The starting design is an 83-residue helical minibinder set against a Barwin domain-containing protein from Phytophthora. Its first two helices cover a patch rich in aromatic side chains, while its third helix and the following loop reach a neighboring surface. All structures and outcomes here come from computation, not from measurement.

Target: MKPAHYLVSALVALSATTGSAAESAPTTASYHYYDGVPYYSTACNTPFPGGSIDRITAYTNLGKDLICGDCVQITNLRTNAKITVKVVDMGGSIFDLSFQAFKALDTDGTGYRDGHLDITYSKTPCSGTTTTPPTTTPPTTTRPTTTPSTTSPTTTVSNPTCGTCKACLRTYPGGTQCLATAAKVECDAWGAGYTWC

Starting design: GIDKLLKIDRKFKKLVDEDVKNQKKPGEVDPKVEKELQKIHKKINKEMKTLSKEKREKIYEIMRGNPGLSRLELLDKIEKELG

Backbone model:
């Protein structure tokens, strides 16, 4: 007779982890001006939410994890602001939000200055495409006591330099970026290209 | 071509930088500037269409692969690789 207690524990653990929509690894959003662009001129040829360009986006990997007409909740990693947008077009970068959507997400104005935002996203039902105001989350998960002083493998010359970053360091071919609002558990889960400093 | 595209896009970025400098509240885009940016963006899109499909895809690959670069840094990288 197999032990029944481990089956119950496994089911409970799985149930606890499936309650939330899967959040993507960090990526980017830029913006595109859709003013005067009718929906049938976009690659998806699908009506815009509320007949408006306010909450639409292009996406570069159409047909992979997202398809035409999908909705996504997008989180601004700098400010934790959130909006929901409908995928209506083929993107060039990764996400190309309408400027109206981008402005709504760019709650501190730095995205407009920089030409892009650092974001995560998750699939969501389209019924939420008219977003509520963004919710700001205090940066309470950045603890100095969890610094990498615990038993990292031997630091090599190829290890990215943390510099002044005391949080999640993103490394990519063009350089590095400190993701000050990311929690250590999130940073560690993102894997290659992300180092907790 | 690439040279004309980069010239137009650098003009776009200069206008954004000037608008940011003049903002009284962060993220408050001047409507007159926004209207001008829309016109320039249409010119950028038109110029993108003059490029081969291969060059357009290369530009987008550079943009996707360099998420932390500023717009000017991206334009410089595009110029170096394709210009």
């Amino acid at each position: 007779m197999k032990p029944a207690h481990y089956l119950v524990s496994a089911l409970v653990a799985l149930s606890a982890t499936t309650g939330s929509a899967a959040e993507s690894a960090p990526t980017t959003a830029s913006y595109h001006y859709y003013d005067g662009v009718p929906y049938y001129s976009t690659a998806c040829n699908t009506p815009f939410p509320g007949g408006s360009i306010d909450r639409i986006t292009a996406y570069t990997n159409l047909g992979k994890d997202l398809i035409c007409g999908d909705c996504v909740q997008i989180t601004n990693l700098r400010t934790n602001a959130k909006i929901t947008v409908k995928v209506v077009d083929m993107g060039g970068s990764i996400f190309d939000l309408s400027f109206q959507a981008f402005k709504a997400l760019d709650t501190d104005g730095t995205g407009y200055r920089d030409g892009h935002l650092d974001i995560t996203y998750s699939k969501t039902p389209c019924s939420g495409t008219t977003t509520t105001p963004p919710t700001t989350t205090p940066p309470t998960t950045t603890r100095p006591t969890t610094t990498p002083s615990t038993t990292s493998p031997t630091t090599t010359v190829s290890n990215p330099t943390c510099g002044t970053c005391k949080a999640c360091l993103r490394t990519y071919p063009g350089g590095t970026q400190c993701l000050a609002t990311a929690a250590k558990v999130e940073c560690d889960a993102w894997g290659a290209g992300y180092t907790w400093c | 071509g690439i040279d004309k595209l980069l010239k137009i896009d650098r003009k776009f970025k200069k206008l954004v930088d000037e608008d940011v400098k003049n903002q009284k509240k962060p993220g408050e885009v001047d409507p007159k500037v926004e209207k001008e940016l829309q016109k320039i963006h249409k010119k950028i899109n038109k110029e993108m269409k003059t490029l081969s499909k291969e060059k357009r895809e290369k530009i987008y690959e550079i943009m996707r692969g360099n998420p932390g670069l500023s717009r000017l840094e991206l334009l410089d990288k595009i110029e170096k690789e394709l210009g």

The binder's Val16, Asp19, Val20, Val29 and Leu37 gather around the target's Tyr112, and its Phe12, Gln38 and His41 meet the target's Tyr33. Each trial makes one or more swaps in the working design, the best binder so far.

## Trial 1: Lys13 to Gln, Met63 to Lys

Binder Lys13 hydrogen-bonds to the backbone of target Arg113, and binder Met63 grazes target Ser93. Are glutamine at 13 and lysine at 63 likely to reinforce the interaction?

Prediction: Yes, likely reinforced. Both swaps enter the working design.

The glutamine keeps the hydrogen bond and the new lysine remains peripheral, while binder Pro67 loses contact with target Thr28. These contacts do not explain the gain.

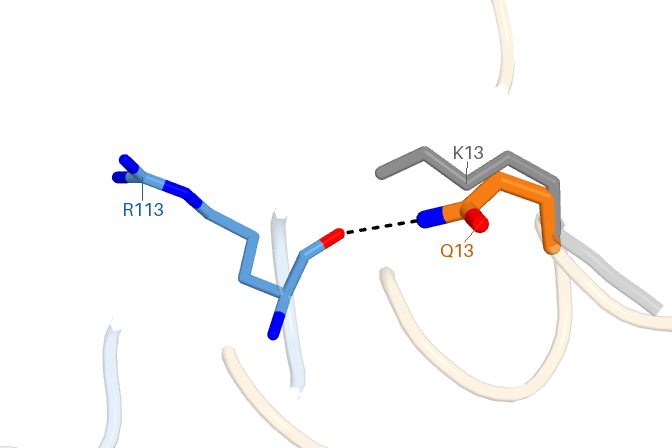
Lys13 to Gln beside target Arg113, with the old side chain gray, the new one orange and the target blue. These views use one predicted model apiece and draw its polar contacts as dashes; the discussion ignores those that don't recur across predictions.

## Trial 2: Leu37 to Met

Binder Leu37, on the second helix, rests against target Tyr33 and Tyr112. What does methionine here do to binding?

Prediction: It weakens binding, so leucine stays.

Methionine reaches both tyrosines, but neighboring binder Gln38 stops packing against target Asp35. The longer, more flexible chain probably fits this space less neatly.

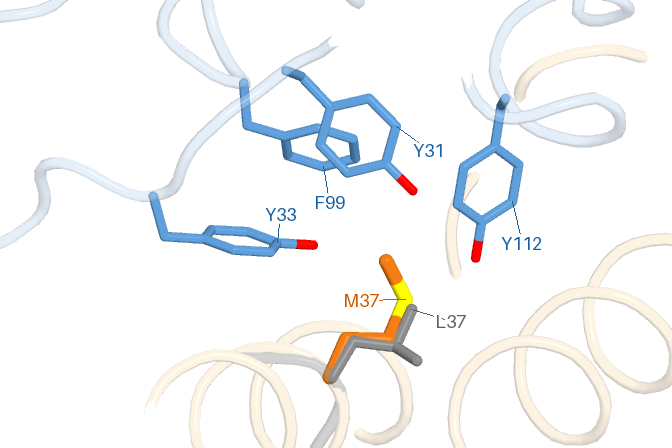
Leu37 to Met among target Tyr31, Tyr33, Phe99 and Tyr112, with the old binder overlaid on the new pose.

## Trial 3: Leu37 to Phe, Leu69 to Val

Binder Leu37 touches those two tyrosines, while Leu69, in a binder loop, brushes target His116. Are phenylalanine at 37 and valine at 69 tolerated without loss of affinity?

Prediction: No, much affinity is lost, and neither swap is kept.

No reliable bound arrangement emerges. A bulky ring may crowd the tyrosines, though the valine could also contribute.

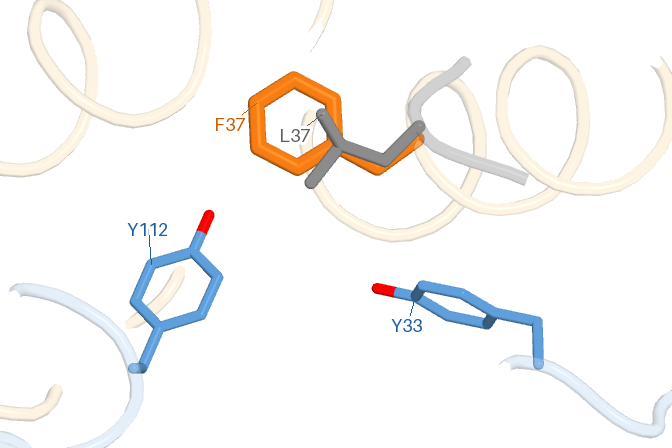
Leu37 to Phe beside target Tyr33 and Tyr112.

## Trial 4: Leu37 to Ile

Isoleucine would give binder position 37 a chain of the same size beside target Tyr33 and Tyr112. Is that a help, a hindrance or neither?

Prediction: A major hindrance. Leucine stays.

The binder shifts, and isoleucine touches only target Tyr112. Binder Phe12, Gln38 and Arg64 lose their packing with target Tyr33, Asp35 and Ser93, respectively. Isoleucine branches closer to the backbone, so this site apparently depends on leucine's shape as well as its greasiness.

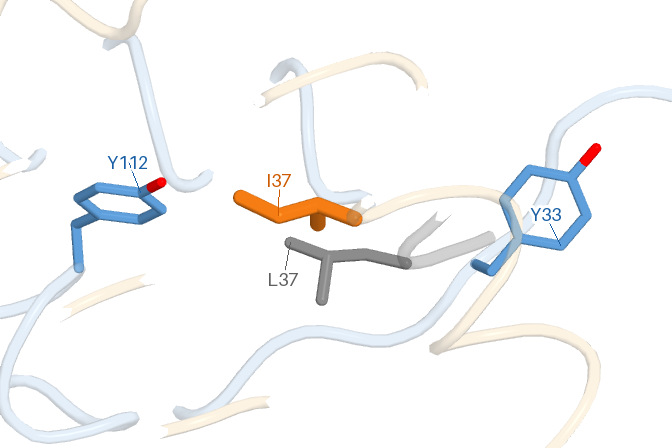
Leu37 to Ile beside target Tyr33 and Tyr112.

## Trial 5: Val16 to Leu, Lys63 to Glu

Binder Val16, on the first helix, leans on target Tyr112, and binder Lys63 skims target Ser93. If leucine at 16 and glutamate at 63 were the only differences, would binding remain the same?

Prediction: No, it would decrease sharply. Both are dropped.

The binder cannot be placed with confidence. Leucine may be too large beside the tyrosine, but the charge reversal cannot be ruled out.

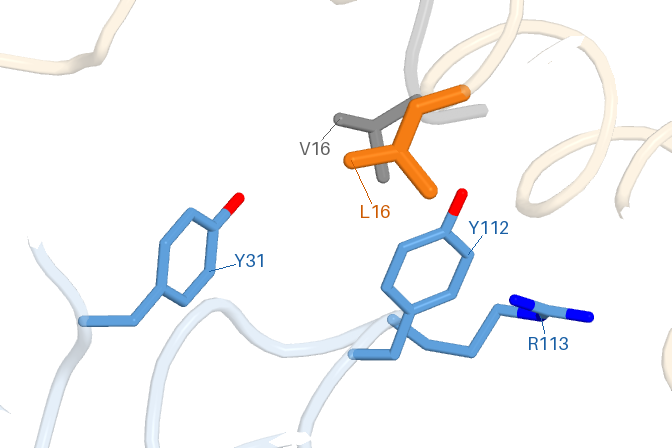
Val16 to Leu near target Tyr31, Tyr112 and Arg113.

## Trial 6: Gln38 to Phe, Tyr60 to Ile

Binder Gln38 lies against target Tyr33 and Asp35, hydrogen-bonding to the latter, and binder Tyr60 covers target Gly92. Are phenylalanine at 38 and isoleucine at 60 likely to reinforce the interaction?

Prediction: No, likely undermined. Neither is kept.

Both new residues retain their packing partners, and binder Val29 gains contact with target Phe99. However, phenylalanine cannot make glutamine's hydrogen bond, and binder Arg64 loses its hold on target Gly92 and Ser93. The lost polar contacts may outweigh the added packing.

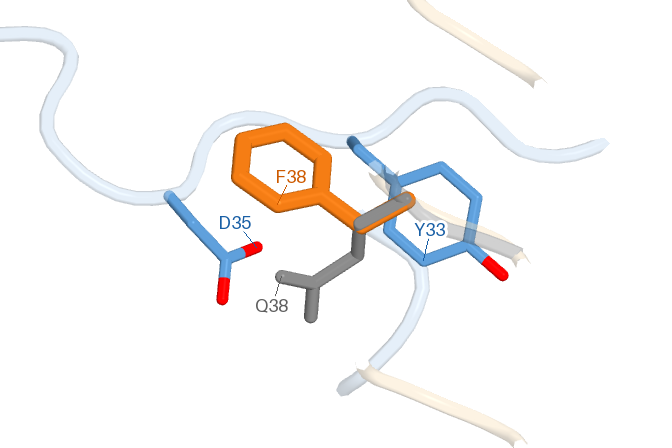
Gln38 to Phe beside target Tyr33 and Asp35, with the old binder overlaid on the new pose.

## Trial 7: Glu34 to Trp

Binder Glu34, on the second helix, sits against target Phe99 and forms a salt bridge with target Lys103. What does tryptophan here do to binding?

Prediction: It greatly weakens binding, so glutamate stays.

The modelled complex is unreliable. Tryptophan removes the lysine's charge partner and adds considerable bulk, and either could be responsible.

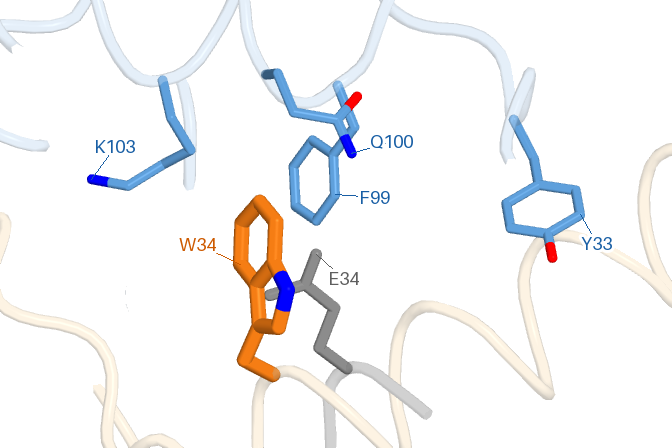
Glu34 to Trp near target Tyr33, Phe99, Gln100 and Lys103.

## Trial 8: Phe12 to Tyr, Asp19 to Glu

Binder Phe12 contacts target Tyr31 and Tyr33, while binder Asp19 touches and hydrogen-bonds to target Tyr112. Are tyrosine at 12 and glutamate at 19 tolerated without loss of affinity?

Prediction: No, affinity falls steeply. Both are discarded.

No convincing docking remains. An added hydroxyl may be awkward to bury, or the longer acid may misplace the hydrogen bond.

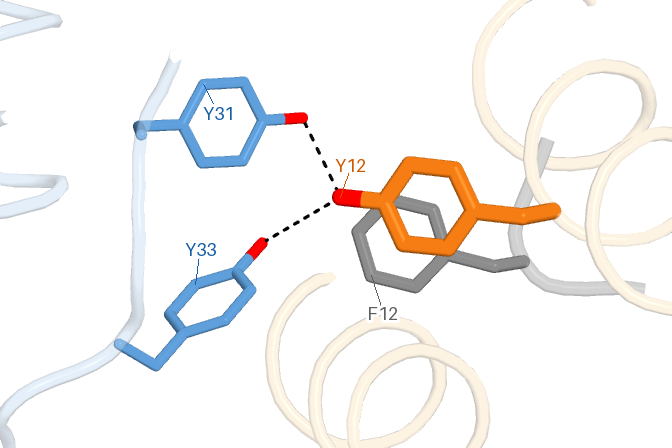
Phe12 to Tyr beside target Tyr31 and Tyr33.

## Trial 9: Val16 to Ala, Asp17 to His

Binder Val16 meets target Tyr112, and binder Asp17 only just reaches target Arg113. Are alanine at 16 and histidine at 17 a help, a hindrance or neither?

Prediction: A large hindrance. The working design stands.

The binder's placement becomes uncertain. Alanine may leave a gap against the ring, and losing a negative charge near the arginine could also matter.

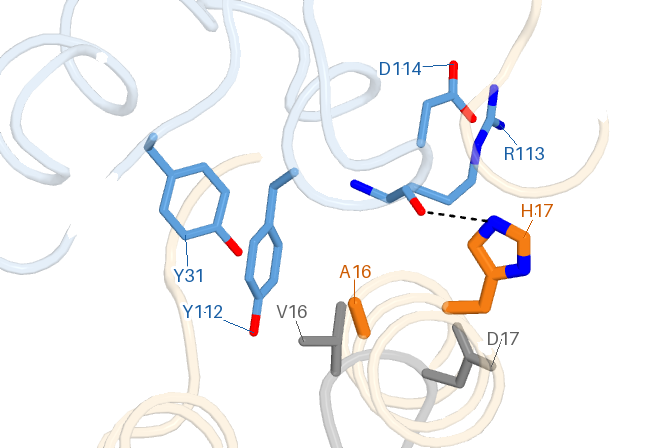
Val16 to Ala and Asp17 to His near target Tyr31, Tyr112, Arg113 and Asp114.

## Trial 10: Pro67 to Ile, Ser70 to Thr

In the binder loop, Pro67 makes a backbone hydrogen bond to target His116, and Ser70 lightly contacts target Asp114 and His116. With only isoleucine at 67 and threonine at 70 changed, would binding remain the same?

Prediction: No, it would increase. Both join the working design.

Isoleucine keeps the hydrogen bond and settles against target Thr27 and Thr28. The new threonine packs against target Asp114, and binder Leu69 gains a backbone hydrogen bond to target His116. The pair probably seats the loop more snugly.

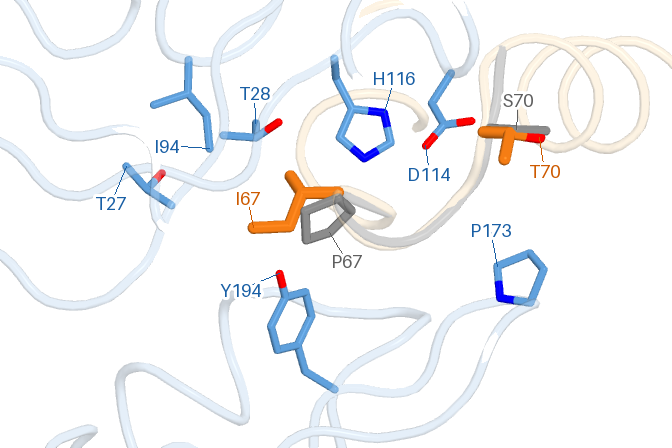
Pro67 to Ile and Ser70 to Thr near target Thr27, Thr28, Asp114 and His116, with the old binder overlaid on the new pose.

## Trial 11: Glu34 to Ile, Ile67 to Lys

Binder Glu34 engages target Phe99 and Lys103, and binder Ile67 engages target Thr27, Thr28 and His116. Are isoleucine at 34 and lysine at 67 likely to reinforce the interaction?

Prediction: No, likely undermined severely. Neither carries forward.

Packing at both sites survives, but the salt bridge and position 67's backbone hydrogen bond vanish. Binder Arg64 and Thr70 also lose contacts. Packing alone seems unable to replace those polar links.

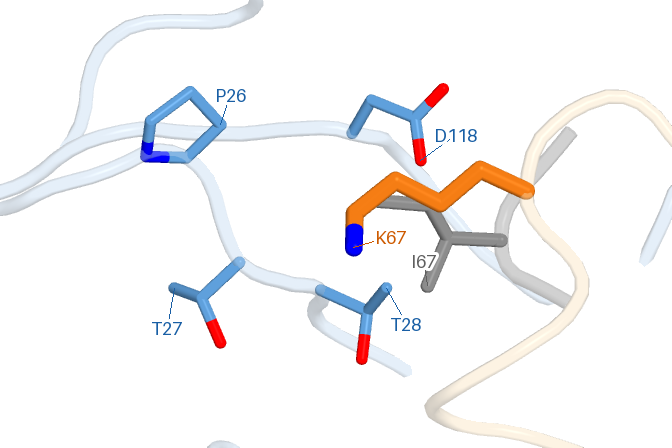
Ile67 to Lys near target Pro26, Thr27, Thr28 and Asp118, with the old binder overlaid on the new pose.

## Trial 12: Asp19 to Leu

Binder Asp19 both touches and hydrogen-bonds to target Tyr112. What does leucine, similarly shaped but nonpolar, do to binding?

Prediction: It weakens binding drastically, so aspartate stays.

There is no dependable pose to inspect. Together with the earlier glutamate trial, this suggests a need for a short hydrogen-bond acceptor.

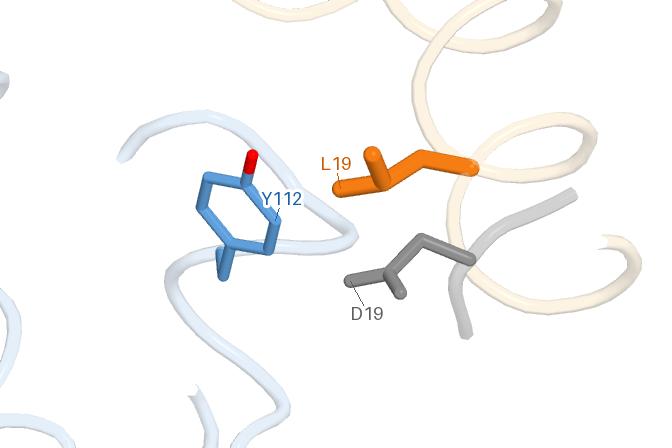
Asp19 to Leu beside target Tyr112.

## Trial 13: Gly65 to Glu, Glu73 to Asp

Binder Gly65, on the third helix, has no lasting target contact, and Glu73, on the fourth, grazes target Pro173. Are glutamate at 65 and aspartate at 73 tolerated without loss of affinity?

Prediction: No, affinity is lost. Both are dropped.

Neither new residue holds a contact, and binder Thr70 stops packing against target Asp114. The loop between the swaps may be disturbed indirectly.

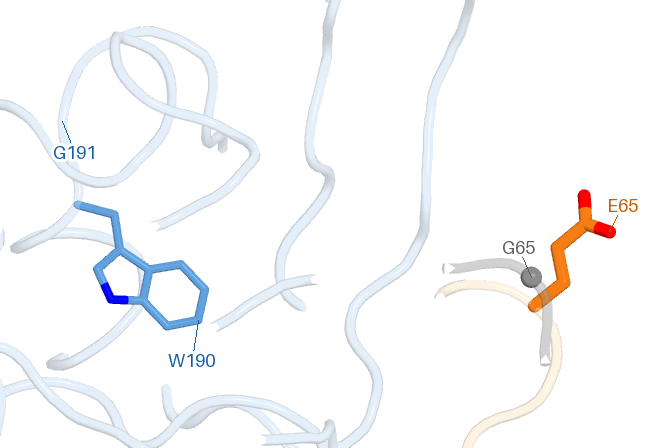
Gly65 to Glu with target Trp190 and Gly191.

## Trial 14: Lys58 to Glu

Binder Lys58, on the third helix, makes no consistent contact with the target. Is glutamate here a help, a hindrance or neither?

Prediction: A help. It enters the working design.

Glutamate makes no consistent contact either, so contacts leave the gain unexplained. Longer-range electrostatics or helix stability might contribute.

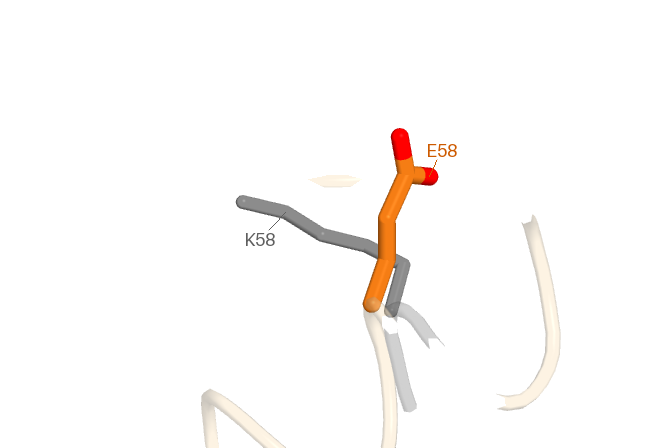
Lys58 to Glu, with no target residue close enough to draw.

## Trial 15: Glu34 to Arg, Thr70 to Val

Binder Glu34 meets target Phe99 and Lys103, and binder Thr70 rests on target Asp114. If arginine at 34 and valine at 70 were the only differences, would binding remain the same?

Prediction: No, it would decrease greatly. Neither is kept.

No trustworthy complex results. Arginine may repel the target's lysine, although losing threonine's hydroxyl could contribute too.

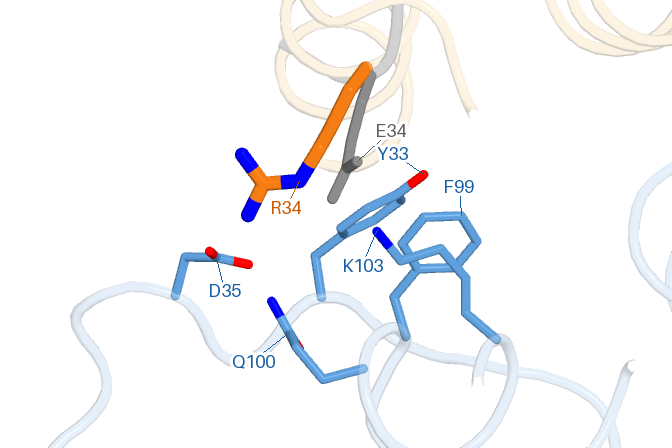
Glu34 to Arg near target Phe99, Gln100 and Lys103, with the variant overlaid on the earlier design's pose.

## What the predictions favor

The best design combines Lys13 to Gln, Lys58 to Glu, Met63 to Lys, Pro67 to Ile and Ser70 to Thr, and is predicted to bind far better than the start.

Final design: GIDKLLKIDRKFQKLVDEDVKNQKKPGEVDPKVEKELQKIHKKINKEMKTLSKEKREEIYEIKRGNIGLTRLELLDKIEKELG

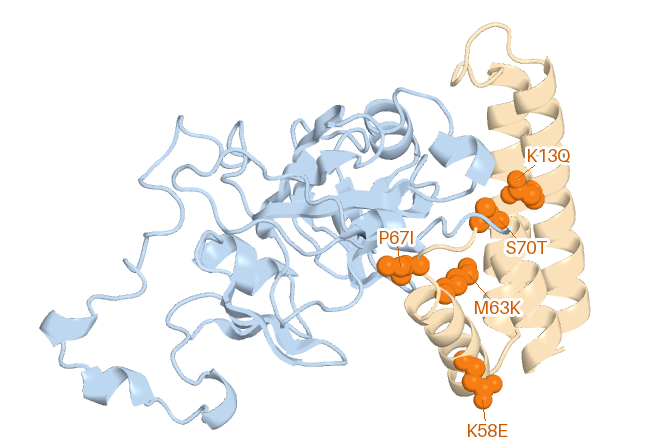
The final complex, with the target pale blue, the binder pale orange and side chains that differ from the start as orange spheres.

The predictions favor closely fitted hydrophobic side chains around target Tyr31, Tyr33 and Tyr112, supplied by binder Phe12, Val16, Val20, Val29 and Leu37. They also favor well-placed polar partners: binder Asp19 for target Tyr112, binder Glu34 for target Lys103 and, less certainly, binder Gln38 and Arg64 for target Asp35 and Gly92. In the binder loop, the branched pair Ile67 and Thr70 adds packing.

The clearest things to avoid, each disfavored by a single swap, are reshaping binder Leu37 and replacing the acids at 19 or 34 with hydrophobic residues. Paired swaps also caution against resizing binder Val16. The predicted gains come from keeping this central patch intact and adjusting the positions around it.